The target is a GyrI-like small molecule binding domain-containing protein.

Target sequence: MNMLEMVDAYFQDAGLYDGWTSQLQFWNDTGDGNEQFIVLQSNGGTQVMDELGGDFYFSLYVVGKHGQYNVADVDAKALEIIEYIKTHPIDSCVNYIQLQAPLGRPMLTEEKRPVHELLLRVVK

Starting nanobody, numbered sequentially along the chain: QLQLVESGGGLVQAGGSLRLSCTASGSGKFMGWFRQGPGKEREFVAVIEWNGGKTYYVDSVKGRFTISRDNAKNTLYLQMNSLKSEDTAVYYCAAFETPVYIDGYWGKGTRVTVSS

Here is the predicted structure of the unmutated complex.
């Protein structure tokens, strides 16, 4: 199981994807304005030569339903995920996971879906 | 400012093929094709990561459409085979830096019409 799959399992096993369509690496927008998504992307980063382990970087995108009004749901989901990470930084899927930066301002897609990006550092 | 110009659209019978081209003045981390059918929202069709060449397709086109690129010319292609009437749309070339299509550059589109 590669690092992306391990981080995906961390969120899935926590129940954090419940009620959301989870996707890997790229957002496949189905066009259904009532669907909401969580997209996990590996952000590259520096893998240390094998003697010291490595840092792996990810972005988790929380993508809301159509309409800027849905920002409250996206905020709430992002904060739930952040709280889970803060209280569960180690488990059987990951050695260490942390949020790299405070939650920023929400963004909007062209379809007016609110989006939060969570920047993640994962240590192996 | 990134410029994107599509070409290759036209009228084709169901079961036929077309190849779309997109000439770009530069690139983004992701480049791809989106389409907007009559009365529908714009939807994802196919995307390629510019570095590494990994590709992604919407399920309805898998096995029929192939995205490819020519790095030397900054040109993106979409080979469309086994075309169906549901593929009728304006096809847009796009470039963007995130996997969620934020702050992207878009072409003006090329029309594809599939007749039965």
């Amino acid at each position: 199981m590669n690092m992306l799959e391990m981080v995906d399992a961390y969120f899935q096993d926590a129940g954090l994807y419940d009620g959301w369509t989870s996707q890997l690496q790229f957002w496949n927008d189905t066009g259904d304005g009532n669907e909401q998504f969580i997209v996990l992307q590996s952000n590259g980063g520096t893998q240390v030569m094998d003697e010291l382990g490595g840092d792996f970087y990810f972005s988790l995108y929380v993508v809301g339903k159509h309409g800027q009004y849905n920002v409250a749901d996206v905020d709430a989901k992002a904060l739930e995920i952040i709280e889970y990470i803060k209280t569960h930084p180690i488990d059987s899927c990951v050695n260490y996971i942390q949020l790299q930066a405070p939650l920023g301002r929400p963004m909007l897609t062209e379809e007016k879906r609110p989006v939060h990006e969570l920047l993640l550092r994962v240590v192996k | 400012q990134l410029q994107l110009v599509e070409s290759g659209g036209g009228l084709v019978q169901a079961g036929g093929s077309l190849r779309l081209s997109c000439t770009a003045s530069g690139s983004g981390k992701f480049m791809g094709w989106f389409r907007q059918g009559p009365g529908k929202e714009r939807e994802f069709v196919a995307v390629i990561e510019w570095n590494g060449g990994k590709t992604y397709y919407v399920d309805s086109v898998k096995g029929r459409f192939t995205i490819s690129r020519d790095n030397a010319k900054n040109t993106l292609y979409l080979q469309m085979n086994s075309l169906k009437s549901e593929d009728t749309a304006v096809y847009y070339c796009a470039a963007f830096e995130t996997p969620v299509y934020i702050d992207g550059y878009w072409g003006k589109g090329t029309r594809v019409t599939v007749s039965s």

Every structure and binding outcome here comes from prediction, and none has been measured.

Changing the binder's lysine 29 to leucine appears detrimental to predicted binding. Neither the starting nanobody nor this variant can be placed on the target with confidence, so no contact explains the drop. The starting sequence remains the template, the best design so far and the one on which the next variant is built.

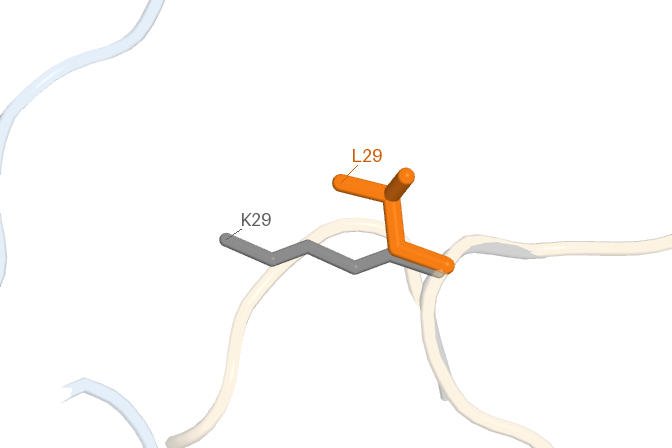
Lysine 29 to leucine, with the old binder laid onto the new pose, the old side chain gray and the new orange; target residues, blue elsewhere, are too distant to draw. Only one of the repeated predictions is pictured each time, with dashes for its possible hydrogen bonds; the discussion ignores those that don't recur across predictions.

With phenylalanine 30 to tyrosine, phenylalanine 96 to serine and tyrosine 101 to leucine introduced, predicted affinity falls. Again there is no reliable pose to read, and the loss cannot be divided among the three substitutions. None is kept.

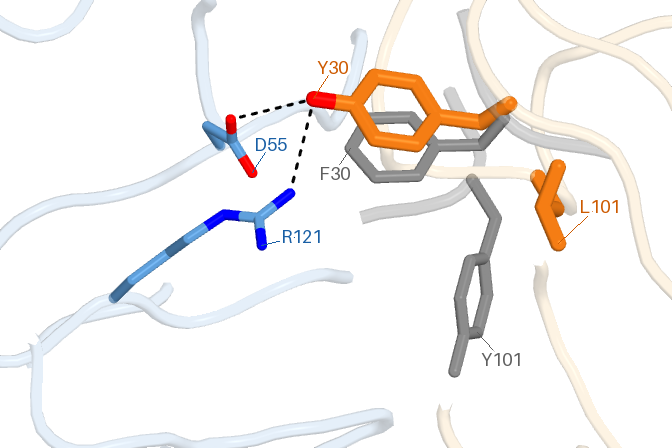
Tyrosine 101 to leucine and phenylalanine 30 to tyrosine, with the old binder laid onto the new pose, beside target Asp55 and Arg121.

Lysine 54 to asparagine on the binder puts computed binding up against the template. The nanobody now settles into a definite pose, yet its Asn54 makes no lasting contact with the target. Removing a long, positively charged side chain may help indirectly, but the contacts do not say how. This variant becomes the template.

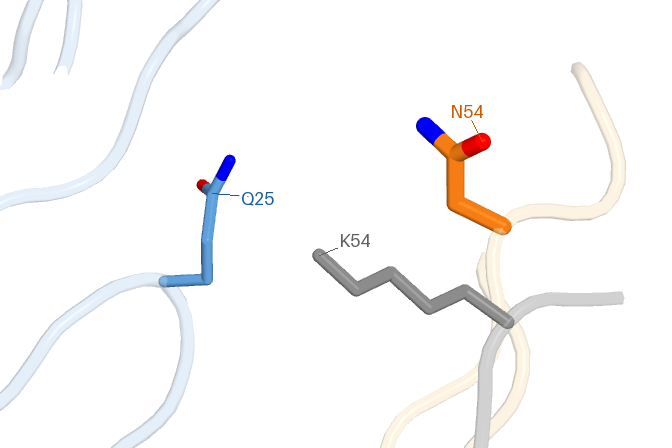
Lysine 54 to asparagine, with target Gln25.

The tyrosine 101 to phenylalanine variant is predicted to bind far less tightly than the template. Binder Tyr101 rests against target Phe26 and Trp27 and hydrogen-bonds to the backbone of target Trp27 and Asp29. Phenylalanine keeps the ring but lacks the hydroxyl, and the pose becomes uncertain, which suggests that this particular arrangement depends on those hydrogen bonds. The template stands.

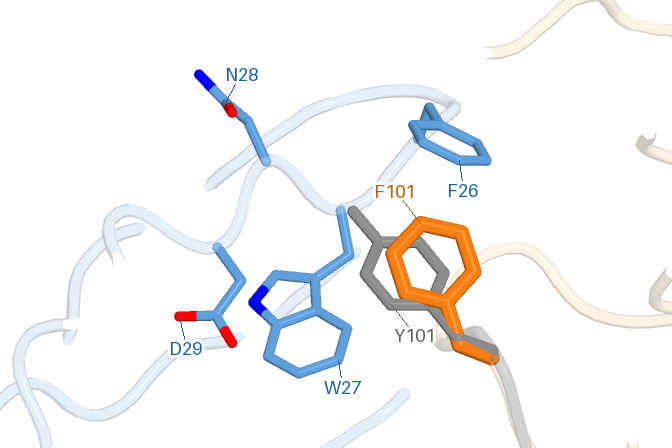
Tyrosine 101 to phenylalanine, with target Phe26, Trp27, Asn28 and Asp29.

The short version for tyrosine 56 to histidine, phenylalanine 96 to serine and tyrosine 101 to phenylalanine together: far better predicted binding. Binder His56 keeps the tyrosine's contact with target Phe26 but not Gln25, and position 96 has no steady partner before or after. Binder Phe101 holds none of its predecessor's contacts, while binder Pro99 gives up target Phe26 and a backbone hydrogen bond to Trp27.

In exchange, binder Arg42 forms a salt bridge with target Glu111, binder Phe44 meets target Asp29, and binder Val100 reaches target Val39. The interface seems to have rearranged so that the hydroxyl at 101 is no longer needed, a reminder that a substitution's effect depends on its surroundings. No single change can take the credit, and all three carry forward.

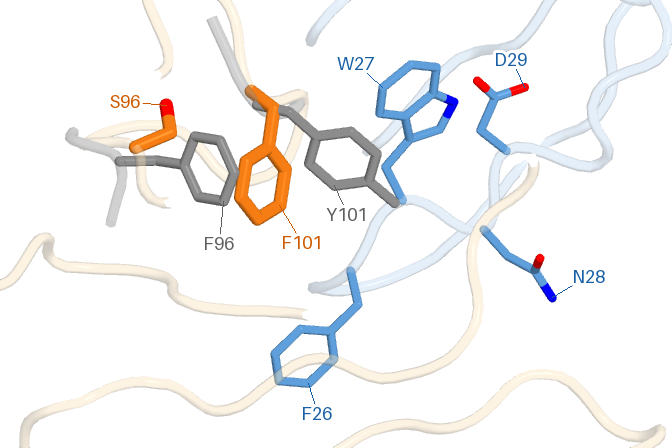
Tyrosine 101 to phenylalanine and phenylalanine 96 to serine, with target Phe26, Trp27, Asn28 and Asp29.

Lysine 29 to glycine appears strongly detrimental to modelled binding. Binder Lys29 only grazes target Gln41 and Asn43, so its contacts hardly explain why the variant has no dependable pose. The side chain may instead help to shape its own loop. Lysine stays.

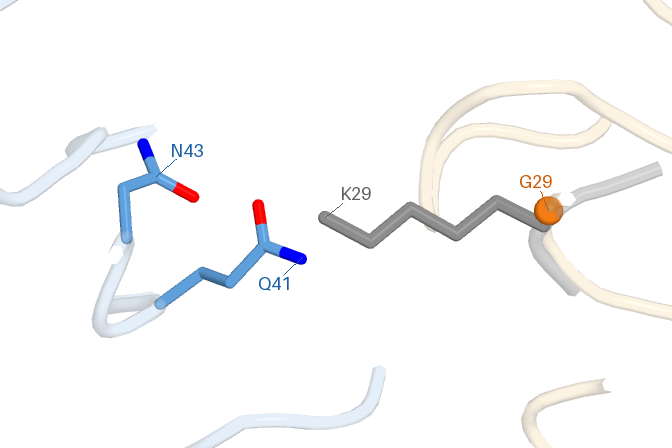
Lysine 29 to glycine, laid onto the template's pose, with target Gln41 and Asn43.

With valine 100 to isoleucine introduced, computed affinity falls sharply. Binder Val100 nestles among target Trp27, Val39, Tyr61 and Val63, a largely hydrophobic cluster. Isoleucine keeps these partners and adds target Val115, but binder Asp103 loses its contact with target Met107. The extra carbon plausibly overfills the site and displaces the neighboring stretch of loop, so touching more residues need not mean fitting better. Valine stays.

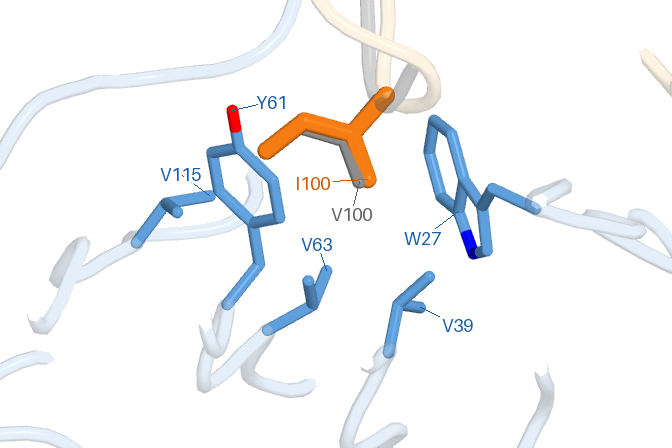
Valine 100 to isoleucine, with target Trp27, Val39, Tyr61, Val63 and Val115.

Glutamate 49 to arginine on the binder sends predicted binding far below the template's. Binder Glu49 lies against target Phe26, whereas the arginine variant cannot be placed reliably. The substitution both lengthens the side chain and reverses its charge, and either could be responsible. It is discarded.

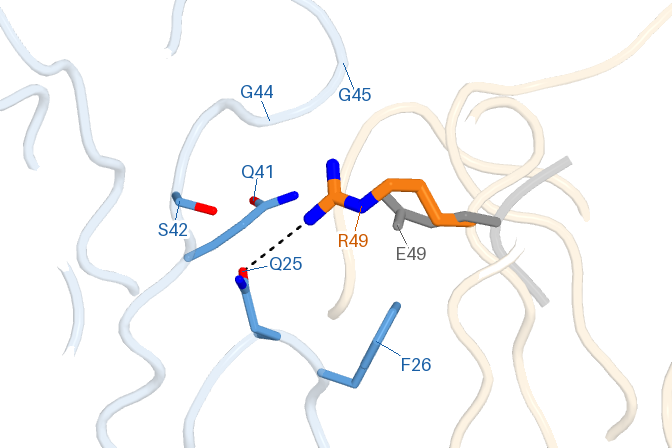
Glutamate 49 to arginine, with target Gln25, Phe26, Gln41, Ser42, Gly44 and Gly45.

The threonine 98 to valine variant is expected to bind much less tightly than the template. Both side chains lean on target Tyr61, so the contacts leave the result unexplained. Valine has nearly threonine's shape, with a methyl in place of the hydroxyl, which hints that the hydroxyl matters for solvation or loop conformation. Threonine is retained.

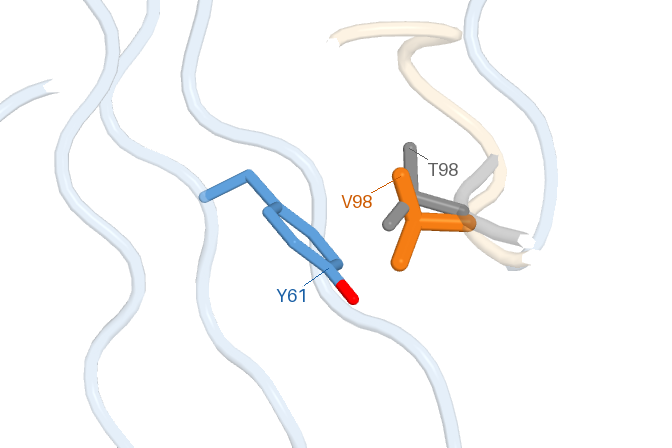
Threonine 98 to valine, with target Tyr61.

The short version for proline 99 to asparagine: much worse expected binding. Binder Pro99 sits against target Gln41 and Tyr61, and without it no clear pose emerges. Proline's ring restricts the backbone, so it probably also holds its neighbors at 98 and 100 in position against the target's strands. The template is unchanged.

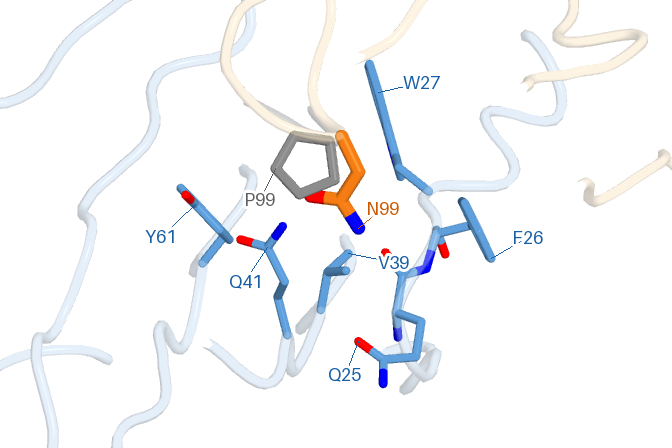
Proline 99 to asparagine, laid onto the template's pose, with target Gln25, Phe26, Trp27, Val39, Gln41 and Tyr61.

Combining histidine 56 to tyrosine, aspartate 103 to glycine and glycine 104 to alanine appears beneficial to predicted binding. The binder's restored Tyr56 touches target Asn28 as well as Phe26. Binder Gly103 only brushes target Met107, where the aspartate made fuller contact, and position 104 has no consistent partner either way. The larger ring may cover the target's loop better, or moving the glycine may relax the binder's loop, but the effects cannot be separated. All three enter the template.

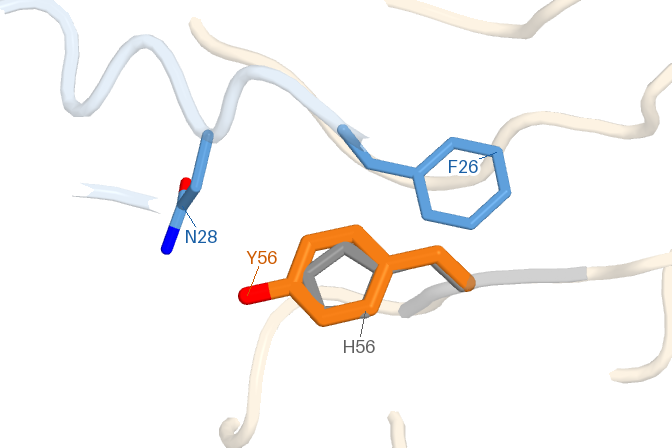
Histidine 56 to tyrosine, with target Phe26 and Asn28.

With phenylalanine 30 to tyrosine introduced alone, modelled affinity drops steeply. Binder Phe30 makes an aromatic contact with target Phe26, and the variant has no trustworthy pose. A likely reading is that the site lacks room, or a hydrogen-bond partner, for the added hydroxyl. Phenylalanine stays.

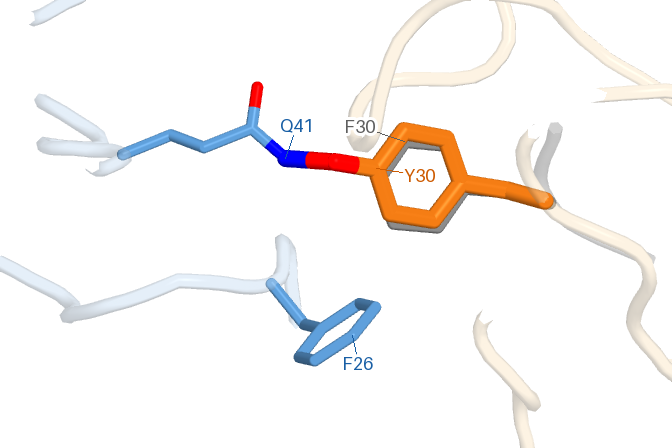
Phenylalanine 30 to tyrosine, with target Phe26 and Gln41.

Tyrosine 56 to threonine, proline 99 to glutamine and valine 100 to phenylalanine on the binder take computed binding far below the template's. The pose becomes uncertain as the binder loses the ring lying on target Phe26 and Asn28, and the proline against target Gln41 and Tyr61. It also presents a bulky ring to the hydrophobic cluster where even isoleucine fares poorly. Any of these could hurt, and none is kept.

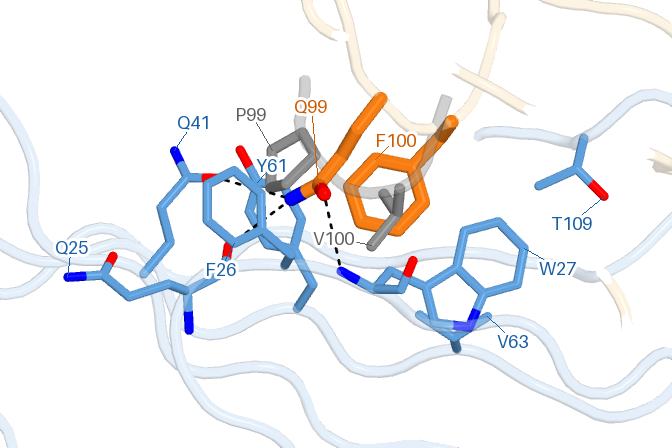
Valine 100 to phenylalanine and proline 99 to glutamine, with target Gln25, Phe26, Trp27, Gln41, Tyr61, Val63 and Thr109.

The variant with lysine 29 to asparagine, threonine 98 to glutamate and valine 100 to tryptophan is predicted to bind far less tightly than the template. It has no convincing pose. It replaces the lysine near target Gln41 and Asn43, adds charge where threonine meets target Tyr61, and offers the largest side chain to the valine's site. Crowding is plausible, but each position has already proved sensitive alone. The template stands.

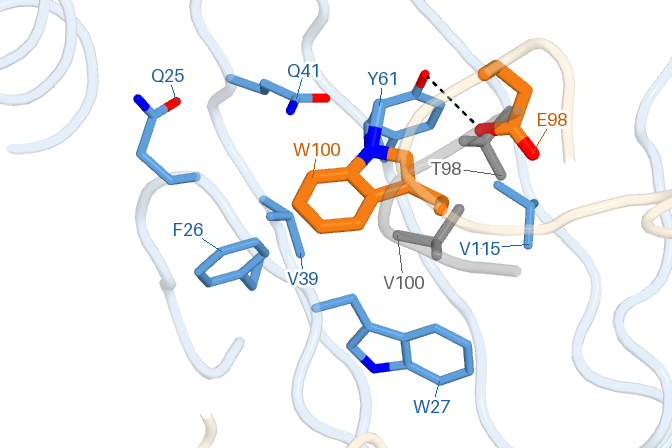
Valine 100 to tryptophan and threonine 98 to glutamate, with target Gln25, Phe26, Trp27, Val39, Gln41, Tyr61 and Val115.

The short version for isoleucine 102 to valine: better predicted binding. Both side chains contact target Met107, Thr109 and Val115, so no new partner accounts for the gain. Valine stays branched and hydrophobic while shedding a carbon, and may simply seat more comfortably on this patch. It joins the template.

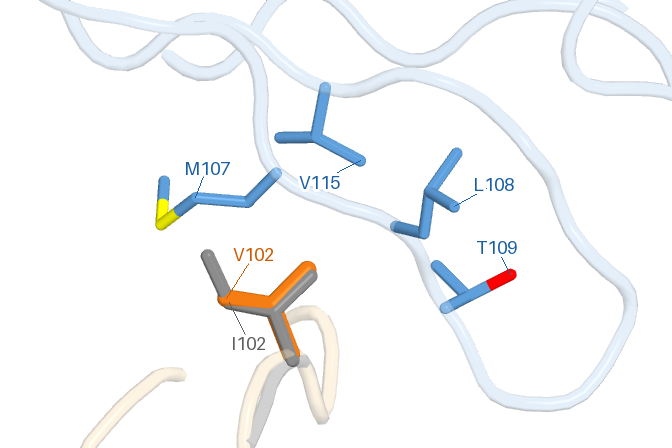
Isoleucine 102 to valine, with target Met107, Leu108, Thr109 and Val115.

Combining phenylalanine 30 to valine, glutamate 49 to aspartate and valine 102 to serine appears highly detrimental to computed binding. In the template, binder Phe30 lies against target Phe26 and Gln41, binder Glu49 skims that same Phe26, and binder Val102 covers the patch around target Met107. The variant cannot be positioned with confidence, perhaps because smaller or more polar side chains leave these surfaces poorly covered. Individual blame is unclear, and all three are dropped.

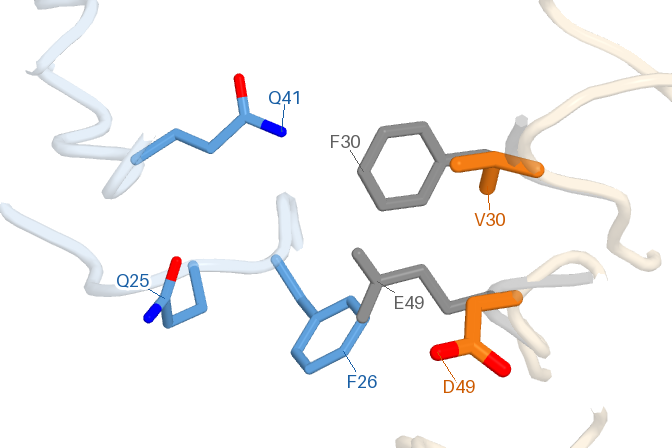
Phenylalanine 30 to valine and glutamate 49 to aspartate, laid onto the template's pose, with target Gln25, Phe26 and Gln41.

With lysine 29 to valine, phenylalanine 30 to aspartate and valine 102 to alanine introduced, expected affinity falls heavily. No reliable pose remains. Besides losing the lysine near target Gln41 and Asn43, the binder trades the ring against target Phe26 for a charge and shortens its reach toward target Met107, Thr109 and Val115. Lost hydrophobic packing is a reasonable guess, though no substitution is isolated. The template is retained.

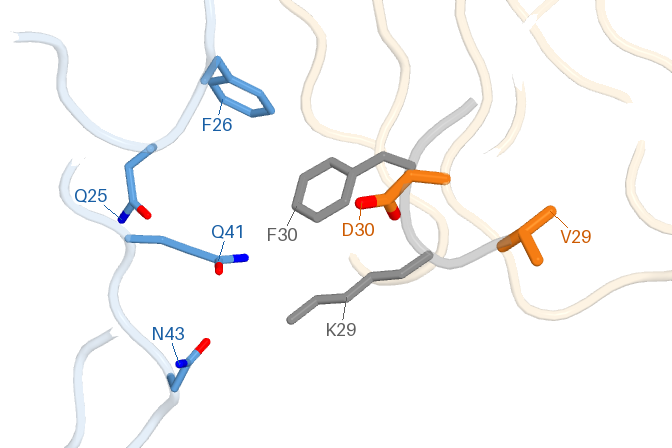
Phenylalanine 30 to aspartate and lysine 29 to valine, laid onto the template's pose, with target Gln25, Phe26, Gln41 and Asn43.

The best design overall is the template that gains valine at 102: QLQLVESGGGLVQAGGSLRLSCTASGSGKFMGWFRQGPGKEREFVAVIEWNGGNTYYVDSVKGRFTISRDNAKNTLYLQMNSLKSEDTAVYYCAASETPVFVGAYWGKGTRVTVSS

It differs from the start by Asn54, Ser96, Phe101, Val102, Gly103 and Ala104. It is predicted to bind far better, through a confidently modelled interface.

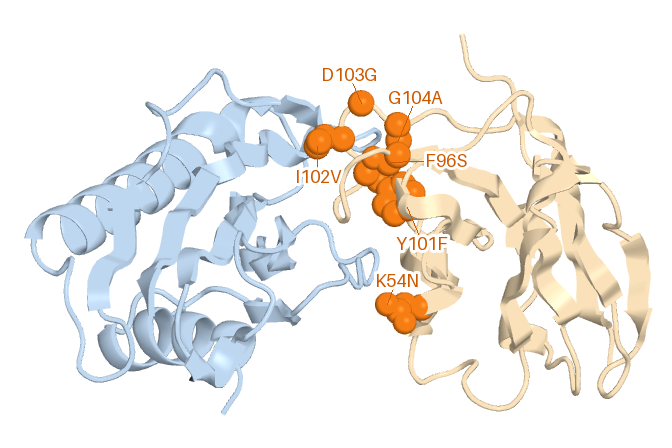
The whole final complex, with the target pale blue, the binder pale orange and side chains that differ from the start as orange spheres.

Against this target, the predictions favor compact binder side chains on the strands: Thr98 and Pro99 against target Tyr61, Val100 among target Trp27, Val39, Tyr61 and Val63, and Val102 on target Met107, Thr109 and Val115. Around target Phe26 they favor the binder's aromatic Phe30 and Tyr56, joined by its Val47. Other contacts, never probed by substitution, complete the interface. Binder Arg42 forms a salt bridge with target Glu111, binder Phe44 shares a backbone hydrogen bond with target Asp29, binder Glu41 meets target Gly31 and His66, and binder Trp106 rests on target Glu110.

On the binder, the predictions disfavor enlarging either valine at 100 or 102, adding a hydroxyl at 30 or removing it at 98, replacing Pro99, and putting arginine at 49. Serine and alanine at 102 are suspect too, although both appear only alongside other substitutions. The predictions also favor keeping binder Lys29, however lightly it touches the target.